The target is the putative HTH-type transcriptional regulator rrf2-like, from bacteria.

Target sequence: MESHTPFSSGSIYIVIFVTLSTQSLLMISKKTKYALNALVHLAKKFEQGPVLISYISEQENIPQKFLEAILLDLKNAGILASKKGKGGGYYLIKPPEEVNVADVMRLLDGPIALLPCVTYKYYERCEECKDEETCGIRDVFMAVRNETVQILKQNTLASIIGKESVQK

Starting binder sequence: DMINRIRYQIQRVAFRAAMEILKKAAKNAGDKEALEKIEKLAEEIDKIFDEIFEILDKEEENQ

Predicted starting complex, target first:
């Protein structure tokens, strides 16, 4: 039941495609989701000493072997450090306000491709289109990608903790 | 939680992009009535996102 206007059917299909693509807007790997949870945990304990891997695994419900690989990647990237031996563990060395979701995603998942239709490869394929409507659509998708990256950069570990700490 | 707020922020961006596509289609067809309806719909959905973020903010404060 549509009190609808006579749109070109091509435009309607493009809107449907964009809408369906938004259902997978966060194509964030399980690795990255676990990494962000671990990082938020460590950020809450910033400058309070190392945290045992087993404690993070239990508290954040992350399989320990998977977490070990994640924490090592974060250490090699200079975000975390570790202390060996008993009483050791991992700790955040970058201030929580200096670590954002975009950087973590790029580290663990590679280039940010949250919307398949706005990836660099999609952009290259669209350059061959000579339809003026198609060229304008490309510009809109590029703007969406750019704004998405900005949103991810604005979400630092510090800002995430600030939003979570408001409780009655 | 953190991921849900980020997901809603990104969905709002994608929605706005979809509405711009519809607006261009209406303008290309010369359909002023459709354009006006699309602009009103976009405004209403944008308000729904505002309400979602208000709900998320209130859940963090109290209930």
């Amino acid at each position: 039941m549509e009190s609808h206007t006579p749109f070109s059917s091509g435009s309607i299909y493009i809107v449907i495609f964009v809408t369906l693509s938004t259902q997978s807007l966060l194509m964030i790997s399980k690795k990255t989701k676990y990494a962000l949870n671990a990082l938020v945990h460590l950020a809450k304990k910033f400058e309070q000493g190392p945290v045992l891997i087993s404690y993070i695994s239990e508290q954040e419900n992350i399989p320990q072997k998977f977490l070990e690989a994640i924490l090592l990647d974060l250490k090699n990237a200079g975000i975390l450090a570790s202390k060996k031996g008993k009483g050791g563990g991992y700790y955040l060395i970058k201030p929580p306000e200096e670590v954002n979701v975009a950087d973590v995603m790029r580290l663990l998942d590679g280039p940010i491709a949250l919307l398949p239709c706005v990836t660099y490869k999609y952009y290259e394929r669209c350059e061959e289109c000579k339809d003026e409507e198609t060229c304008g659509i490309r510009d809109v998708f590029m703007a969406v990608r750019n704004e998405t990256v900005q949103i991810l950069k604005q979400n630092t570990l510090a800002s995430i903790i600030g939003k979570e700490s408001v409780q009655k | 939680d953190m991921i849900n707020r980020i997901r809603y922020q990104i969905q709002r961006v994608a929605f706005r992009a979809a509405m711009e596509i519809l607006k261009k289609a209406a303008k290309n067809a010369g359909d002023k009535e459709a354009l006006e309806k699309i602009e009103k719909l976009a405004e209403e959905i944008d308000k729904i996102f505002d309400e979602i973020f208000e709900i998320l903010d209130k859940e963090e404060e109290n209930q």

All structures and binding outcomes here are computed, and none comes from a measurement.

What do the binder mutations Met2→Glu, Arg7→Glu and Asp31→Arg do?

The predicted effect is neutral, so the starting design remains the parent. Glu7 trades Arg7's contact with target Leu26 for packing against Met27 and Ile28, a hydrogen bond to the Ile28 backbone and a salt bridge with Lys33. In the shifted pose, Glu2 pairs with target Lys163 but gives up Leu36 and Val40, while Arg31 finds no lasting partner. Gains and losses may cancel.

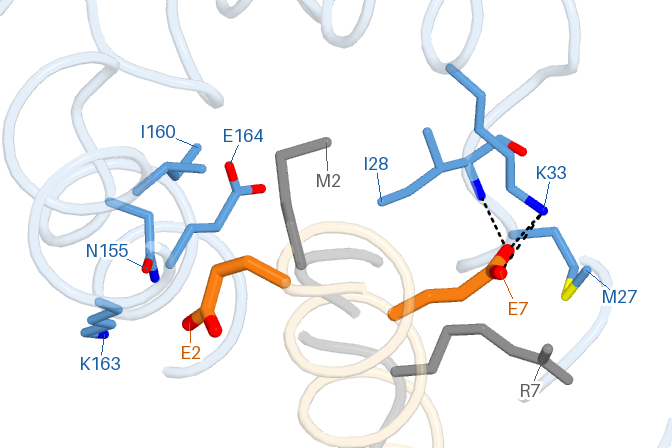
Met2→Glu and Arg7→Glu, with old side chains gray, new ones orange, and target residues including Ile28, Lys33 and Lys163 blue. The close-ups each come from a single predicted structure, whose polar contacts are dashed; the text counts only contacts that most of the models share.

How does Ala14→Asp fare?

The modelled interaction gets weaker. Ala14, on the binder's first helix, rests against target Thr22, whereas the mutant cannot be placed reliably. A charge is probably costly so near the target's nonpolar Leu114 and Val144.

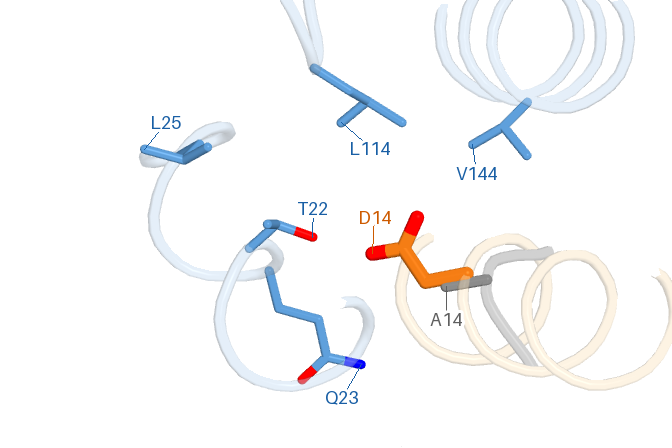
Ala14→Asp with target Thr22, Leu114 and Val144.

What about Met2→Glu, Ile10→Leu and Val13→Glu?

This mutant is expected to reduce affinity, and its pose is uncertain. In the parent, Met2 meets target Leu36, Val40 and Ile160, Ile10 meets target Leu25, Leu26 and Thr148, and Val13 meets target Val144 and Glu147. Two acids may suit these largely nonpolar sites poorly, especially beside Glu147.

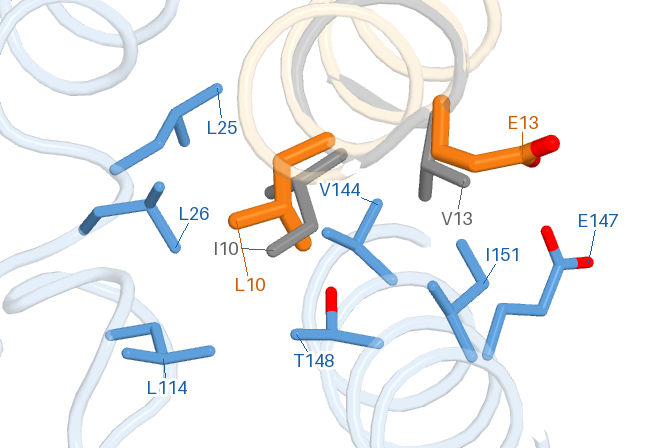
Ile10→Leu and Val13→Glu, laid onto the parent's pose, with target Leu25, Val144, Glu147 and Thr148.

Does Ile21→Val make a difference?

Predicted affinity stays about the same, and the parent is kept. Ile21 leans on target Val15, and valine offers similar branching with one carbon fewer, though the mutant's placement is too uncertain to say whether that contact survives.

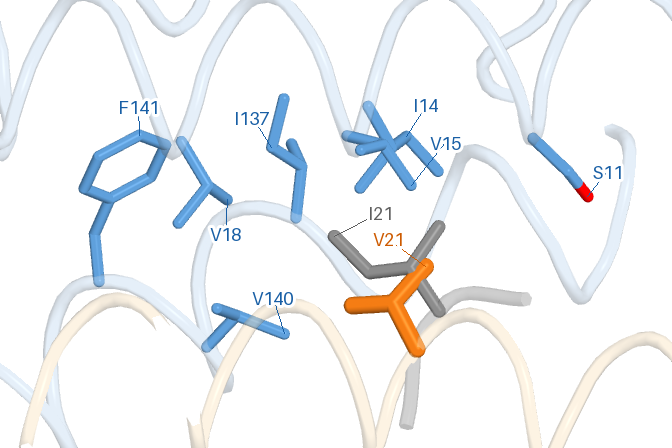
Ile21→Val with target Val15, Ile137 and Val140.

What follows from Glu60→Asn?

The modelled interaction is essentially unchanged, and the mutation is not adopted. Glu60, late in the binder's second helix, has no consistent partner, and Asn60 only grazes target Glu164. Binder Ile21 loses target Val15 at no evident cost.

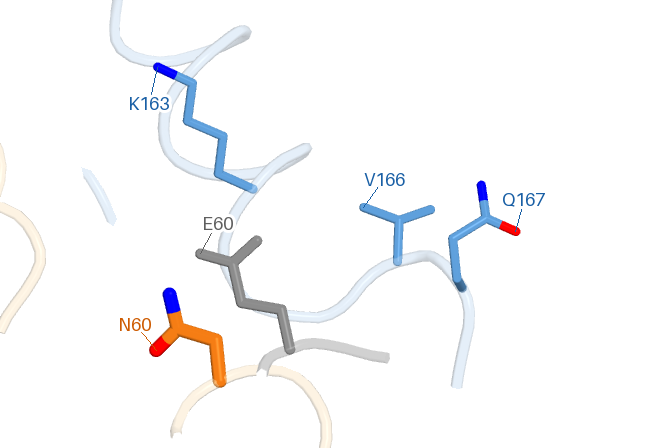
Glu60→Asn with target Lys163, Val166 and Gln167.

And Ile6→Phe?

Here the predicted effect is negative. Ile6 sits against target Asn155, and the mutant has no dependable pose. The larger, rigid ring may not fit that space.

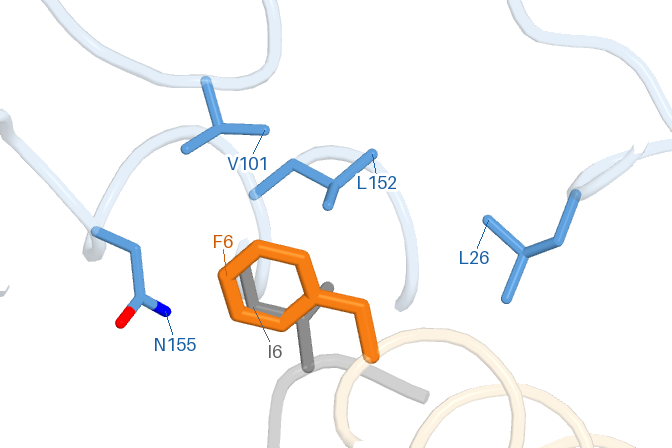
Ile6→Phe with target Val101, Leu152 and Asn155.

What happens with Met2→Phe, Arg7→Glu and Ala14→Met?

The modelled interaction gets much stronger, and this mutant becomes the parent. Phe2 keeps the nonpolar contacts with target Leu36, Val40 and Ile160, while Glu7 again engages the target's Ile28 backbone and Lys33. Met14 retains target Thr22 and also reaches Val144. Polar pairing and fuller packing plausibly add up, but no single mutation can be credited.

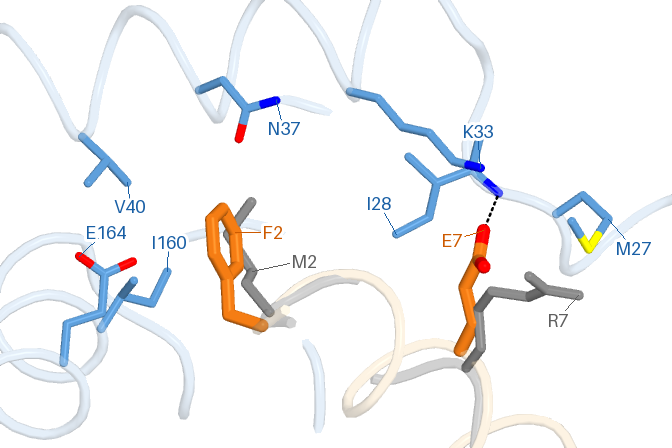
Met2→Phe and Arg7→Glu with target Ile28, Lys33, Val40 and Ile160.

How does the binder respond to Ile10→Tyr?

The mutation is expected to reduce affinity sharply. Ile10 lies against target Thr148 and Leu152, whereas Tyr10 exchanges Leu152 for Met27. The binder moves and its Met14 loses target Val144, suggesting that tyrosine is too bulky here.

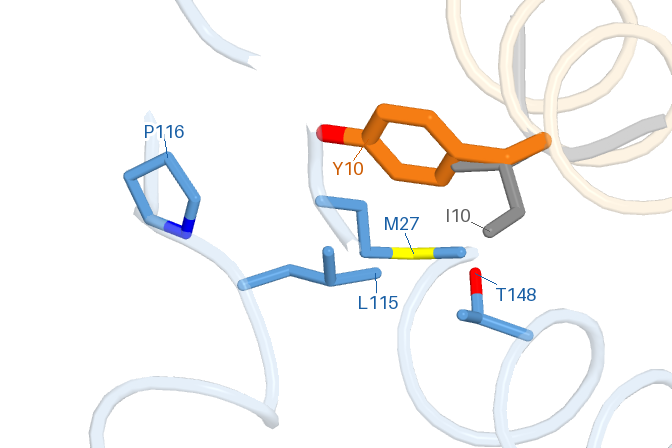
Ile10→Tyr, with the parent laid onto the new pose, beside target Met27 and Thr148.

What does Glu61→Ala do?

Its predicted effect is positive, and it is carried forward. Alanine keeps little of the glutamate's contact with target Gln167, but binder Glu60 takes up that partner, and binder Lys24 gains target Tyr13. Any benefit seems indirect, and these contacts do not clearly explain it.

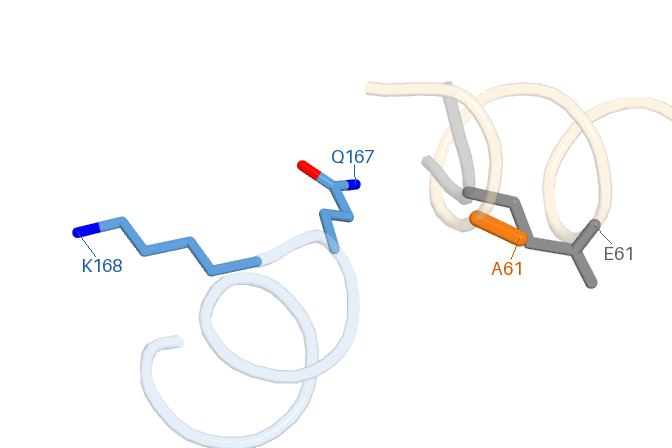
Glu61→Ala with target Gln167 and Lys168.

What comes of Glu7→Tyr, Leu22→His and Gln63→Asn?

The modelled interaction gets far weaker. Tyr7 hydrogen-bonds to the target's Ile28 backbone but cannot form the Lys33 salt bridge. The more polar His22 loses leucine's contacts with target Phe7 and Phe17, and Asn63 drops a faint one with target Gln167. The pose also changes, pulling binder Ala18 off target Phe17 and binder Ile21 off target Tyr13 and Ile16, so several losses probably contribute.

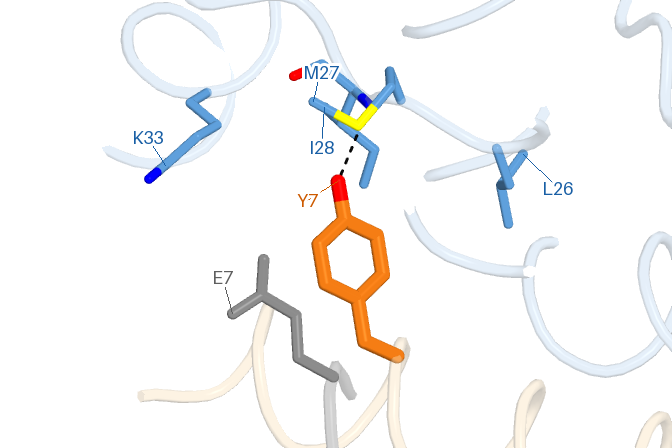
Glu7→Tyr with target Ile28 and Lys33.

How about Glu7→Gln, Glu20→Asp and Glu60→Ile?

Together they are expected to reduce affinity. Neutral Gln7 hydrogen-bonds to the target's Leu26 backbone and forfeits the Lys33 salt bridge. The shorter Asp20 no longer brushes target Val140, while Ile60 moves from target Gln167 to Lys163 and Glu164. Binder Ala18 and Ile21 again lose packing as the pose changes. The missing charge at position 7 is a plausible cause, though it is not isolated.

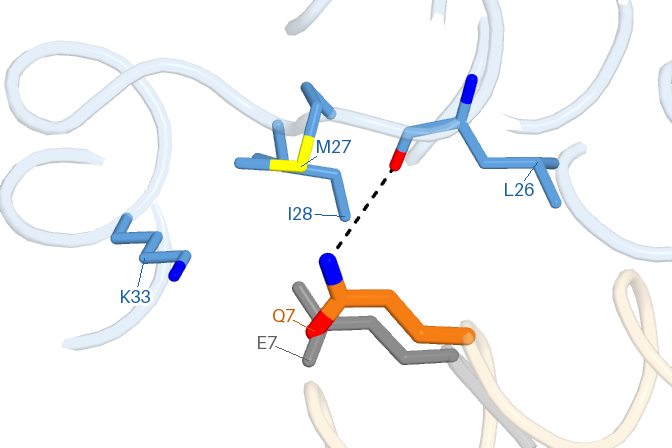
Glu7→Gln with target Leu26, Ile28 and Lys33.

What is the effect of Leu41→Ile?

It is predicted to be negative. Neither side chain holds a contact with the target, yet the binder shifts, its Ala18 leaving target Phe17 and its Ile21 leaving target Tyr13 and Ile16. Different branching in the second helix may alter how the binder's helices fit together.

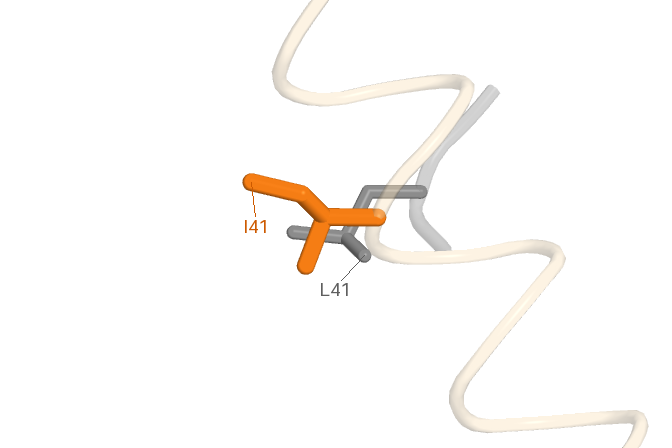
Leu41→Ile, with no target residue near enough to draw.

Where do Phe2→Asp, Ala26→Leu and Glu60→Thr lead?

To a much weaker modelled interaction, with no trustworthy pose. In the parent, Phe2 covers target Leu36, Val40 and Ile160, Ala26 has no regular partner, and Glu60 touches target Gln167. Putting a short acid on that nonpolar patch seems the likeliest problem, although all three mutations could contribute.

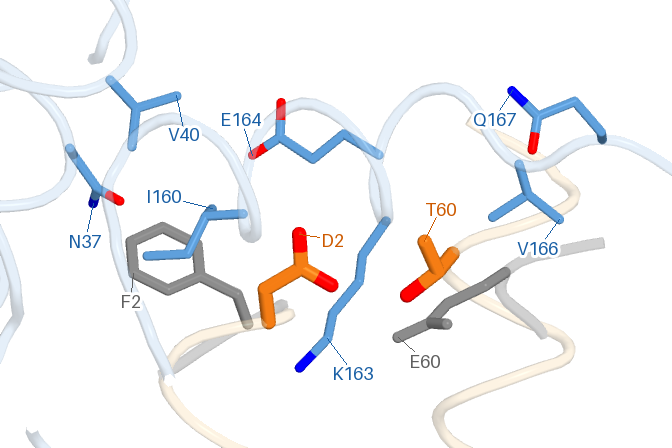
Phe2→Asp and Glu60→Thr with target Val40, Ile160 and Gln167.

What if Met14→Phe, Ala17→Gly and Leu41→Ile are combined?

This mutant is expected to enhance affinity and becomes the parent. Where Met14 meets only target Val144, Phe14 also reaches Leu20, Gln23, Ser24, Met27, Leu114 and Thr148. Gly17, like alanine, just skims the target, Ile41 stays out of contact, and binder Glu20 settles against target Val140. The ring appears to fill a largely nonpolar pocket, perhaps with glycine making room. Leu41→Ile is an unlikely source of the gain, given its result alone.

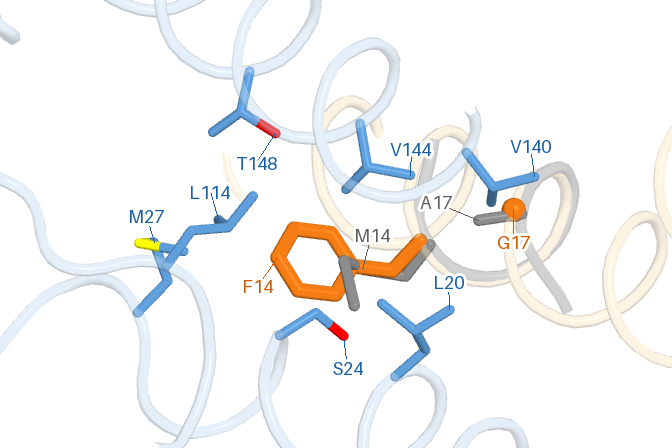
Met14→Phe and Ala17→Gly with target Leu20, Met27, Leu114 and Val144.

What does the reversion Ala61→Glu do?

The predicted effect is about neutral, so Ala61 stays. Alanine only grazes target Gln167, and glutamate makes no lasting contact. The earlier advantage of alanine may depend on the surrounding design.

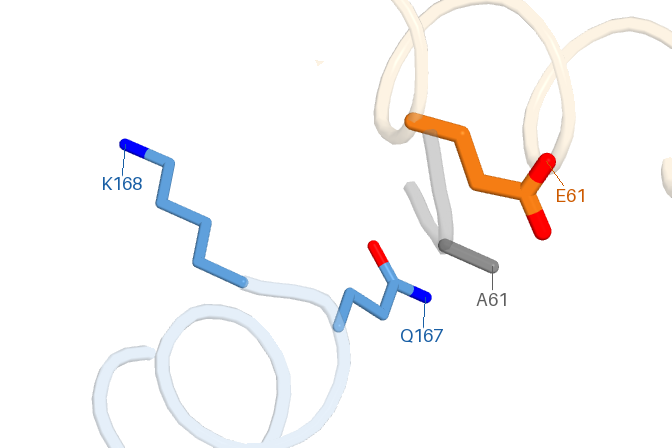
Ala61→Glu with target Gln167 and Lys168.

How do Phe2→Ser, Ala25→Glu and Glu60→Asp fare?

The modelled interaction gets weaker. Small, polar Ser2 loses target Leu36 and Val40 and scarcely reaches Ile160. Glu25 leaves target Tyr13 and hydrogen-bonds to the Gly10 backbone, but lies near the like-charged Glu133. Asp60 keeps target Gln167. As the binder shifts, its Phe14 loses target Gln23, Ser24 and Met27, so both lost packing and repulsion may matter.

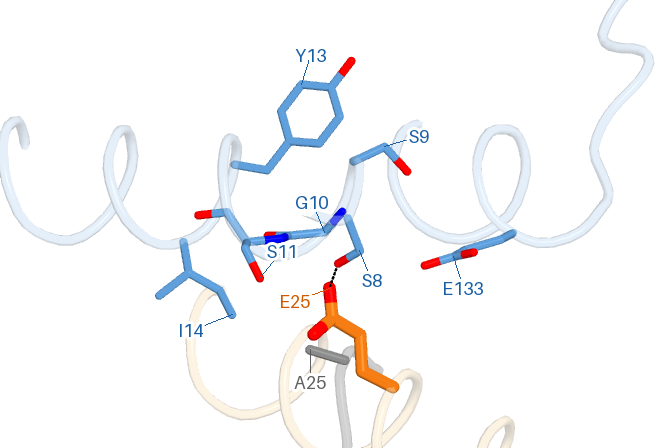
Ala25→Glu with target Gly10, Tyr13 and Glu133.

What results from Ile21→Leu, Lys24→His and Ala61→Leu?

Their predicted effect is negative. Leu21 swaps target Tyr13 for Phe141, His24 keeps target Gly136 but loses Val140, and Leu61 has no stable partner. Binder Leu22 and Glu60 also lose target Phe17 and Gln167, respectively. Side-chain shape may matter here as well as hydrophobicity.

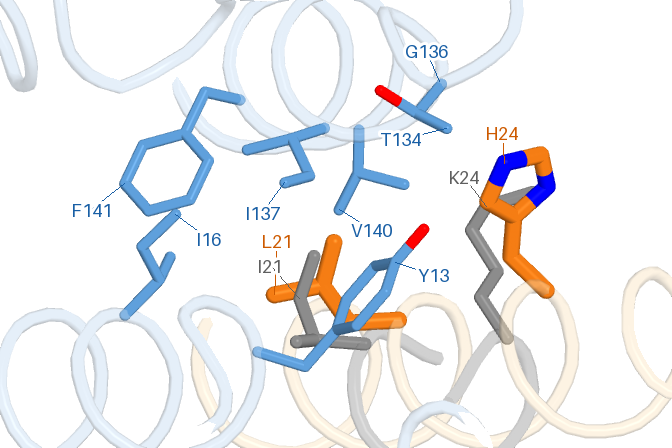
Ile21→Leu and Lys24→His with target Tyr13, Gly136, Val140 and Phe141.

Which design comes out best?

It carries Met2→Phe, Arg7→Glu, Ala14→Phe (by way of methionine), Ala17→Gly, Leu41→Ile and Glu61→Ala. Its interface is confidently predicted, and its modelled interaction is far stronger than the starting design's.

Final binder sequence: DFINRIEYQIQRVFFRGAMEILKKAAKNAGDKEALEKIEKIAEEIDKIFDEIFEILDKEEANQ

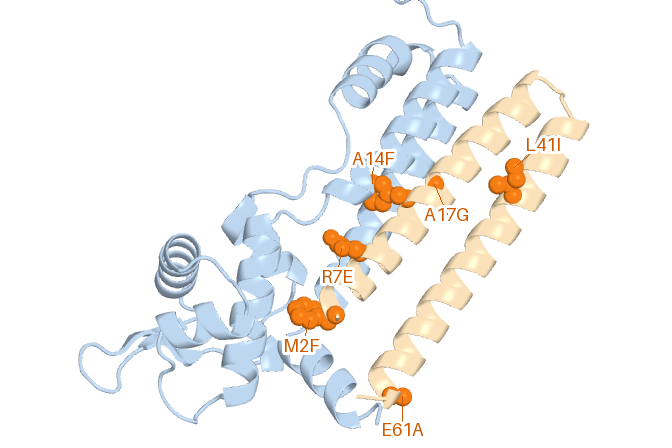
The final complex, with the target pale blue, the binder pale orange and side chains that differ from the start as orange spheres.

What does this target want from a binder?

The predictions favor an interface carried by the binder's first helix. They point to a large nonpolar residue at position 2 against target Leu36, Val40 and Ile160, glutamate at 7 opposite target Lys33, and phenylalanine at 14 among target Leu20, Met27, Leu114 and Val144, although each preference rests on combined mutations. Aliphatic binder residues complete the surface: Ile6, Ile10 and Val13 along the target's Val144 to Asn155 stretch, and Ala18, Ile21, Leu22 and Ala25 around its Tyr13, Ile16 and Phe17.

They disfavor aromatic rings at binder positions 6 and 10 and an acid at 14. With less certainty, they also argue against small polar residues at 2, loss of the negative charge at 7, and acids at 13 or 25, near the target's own glutamates.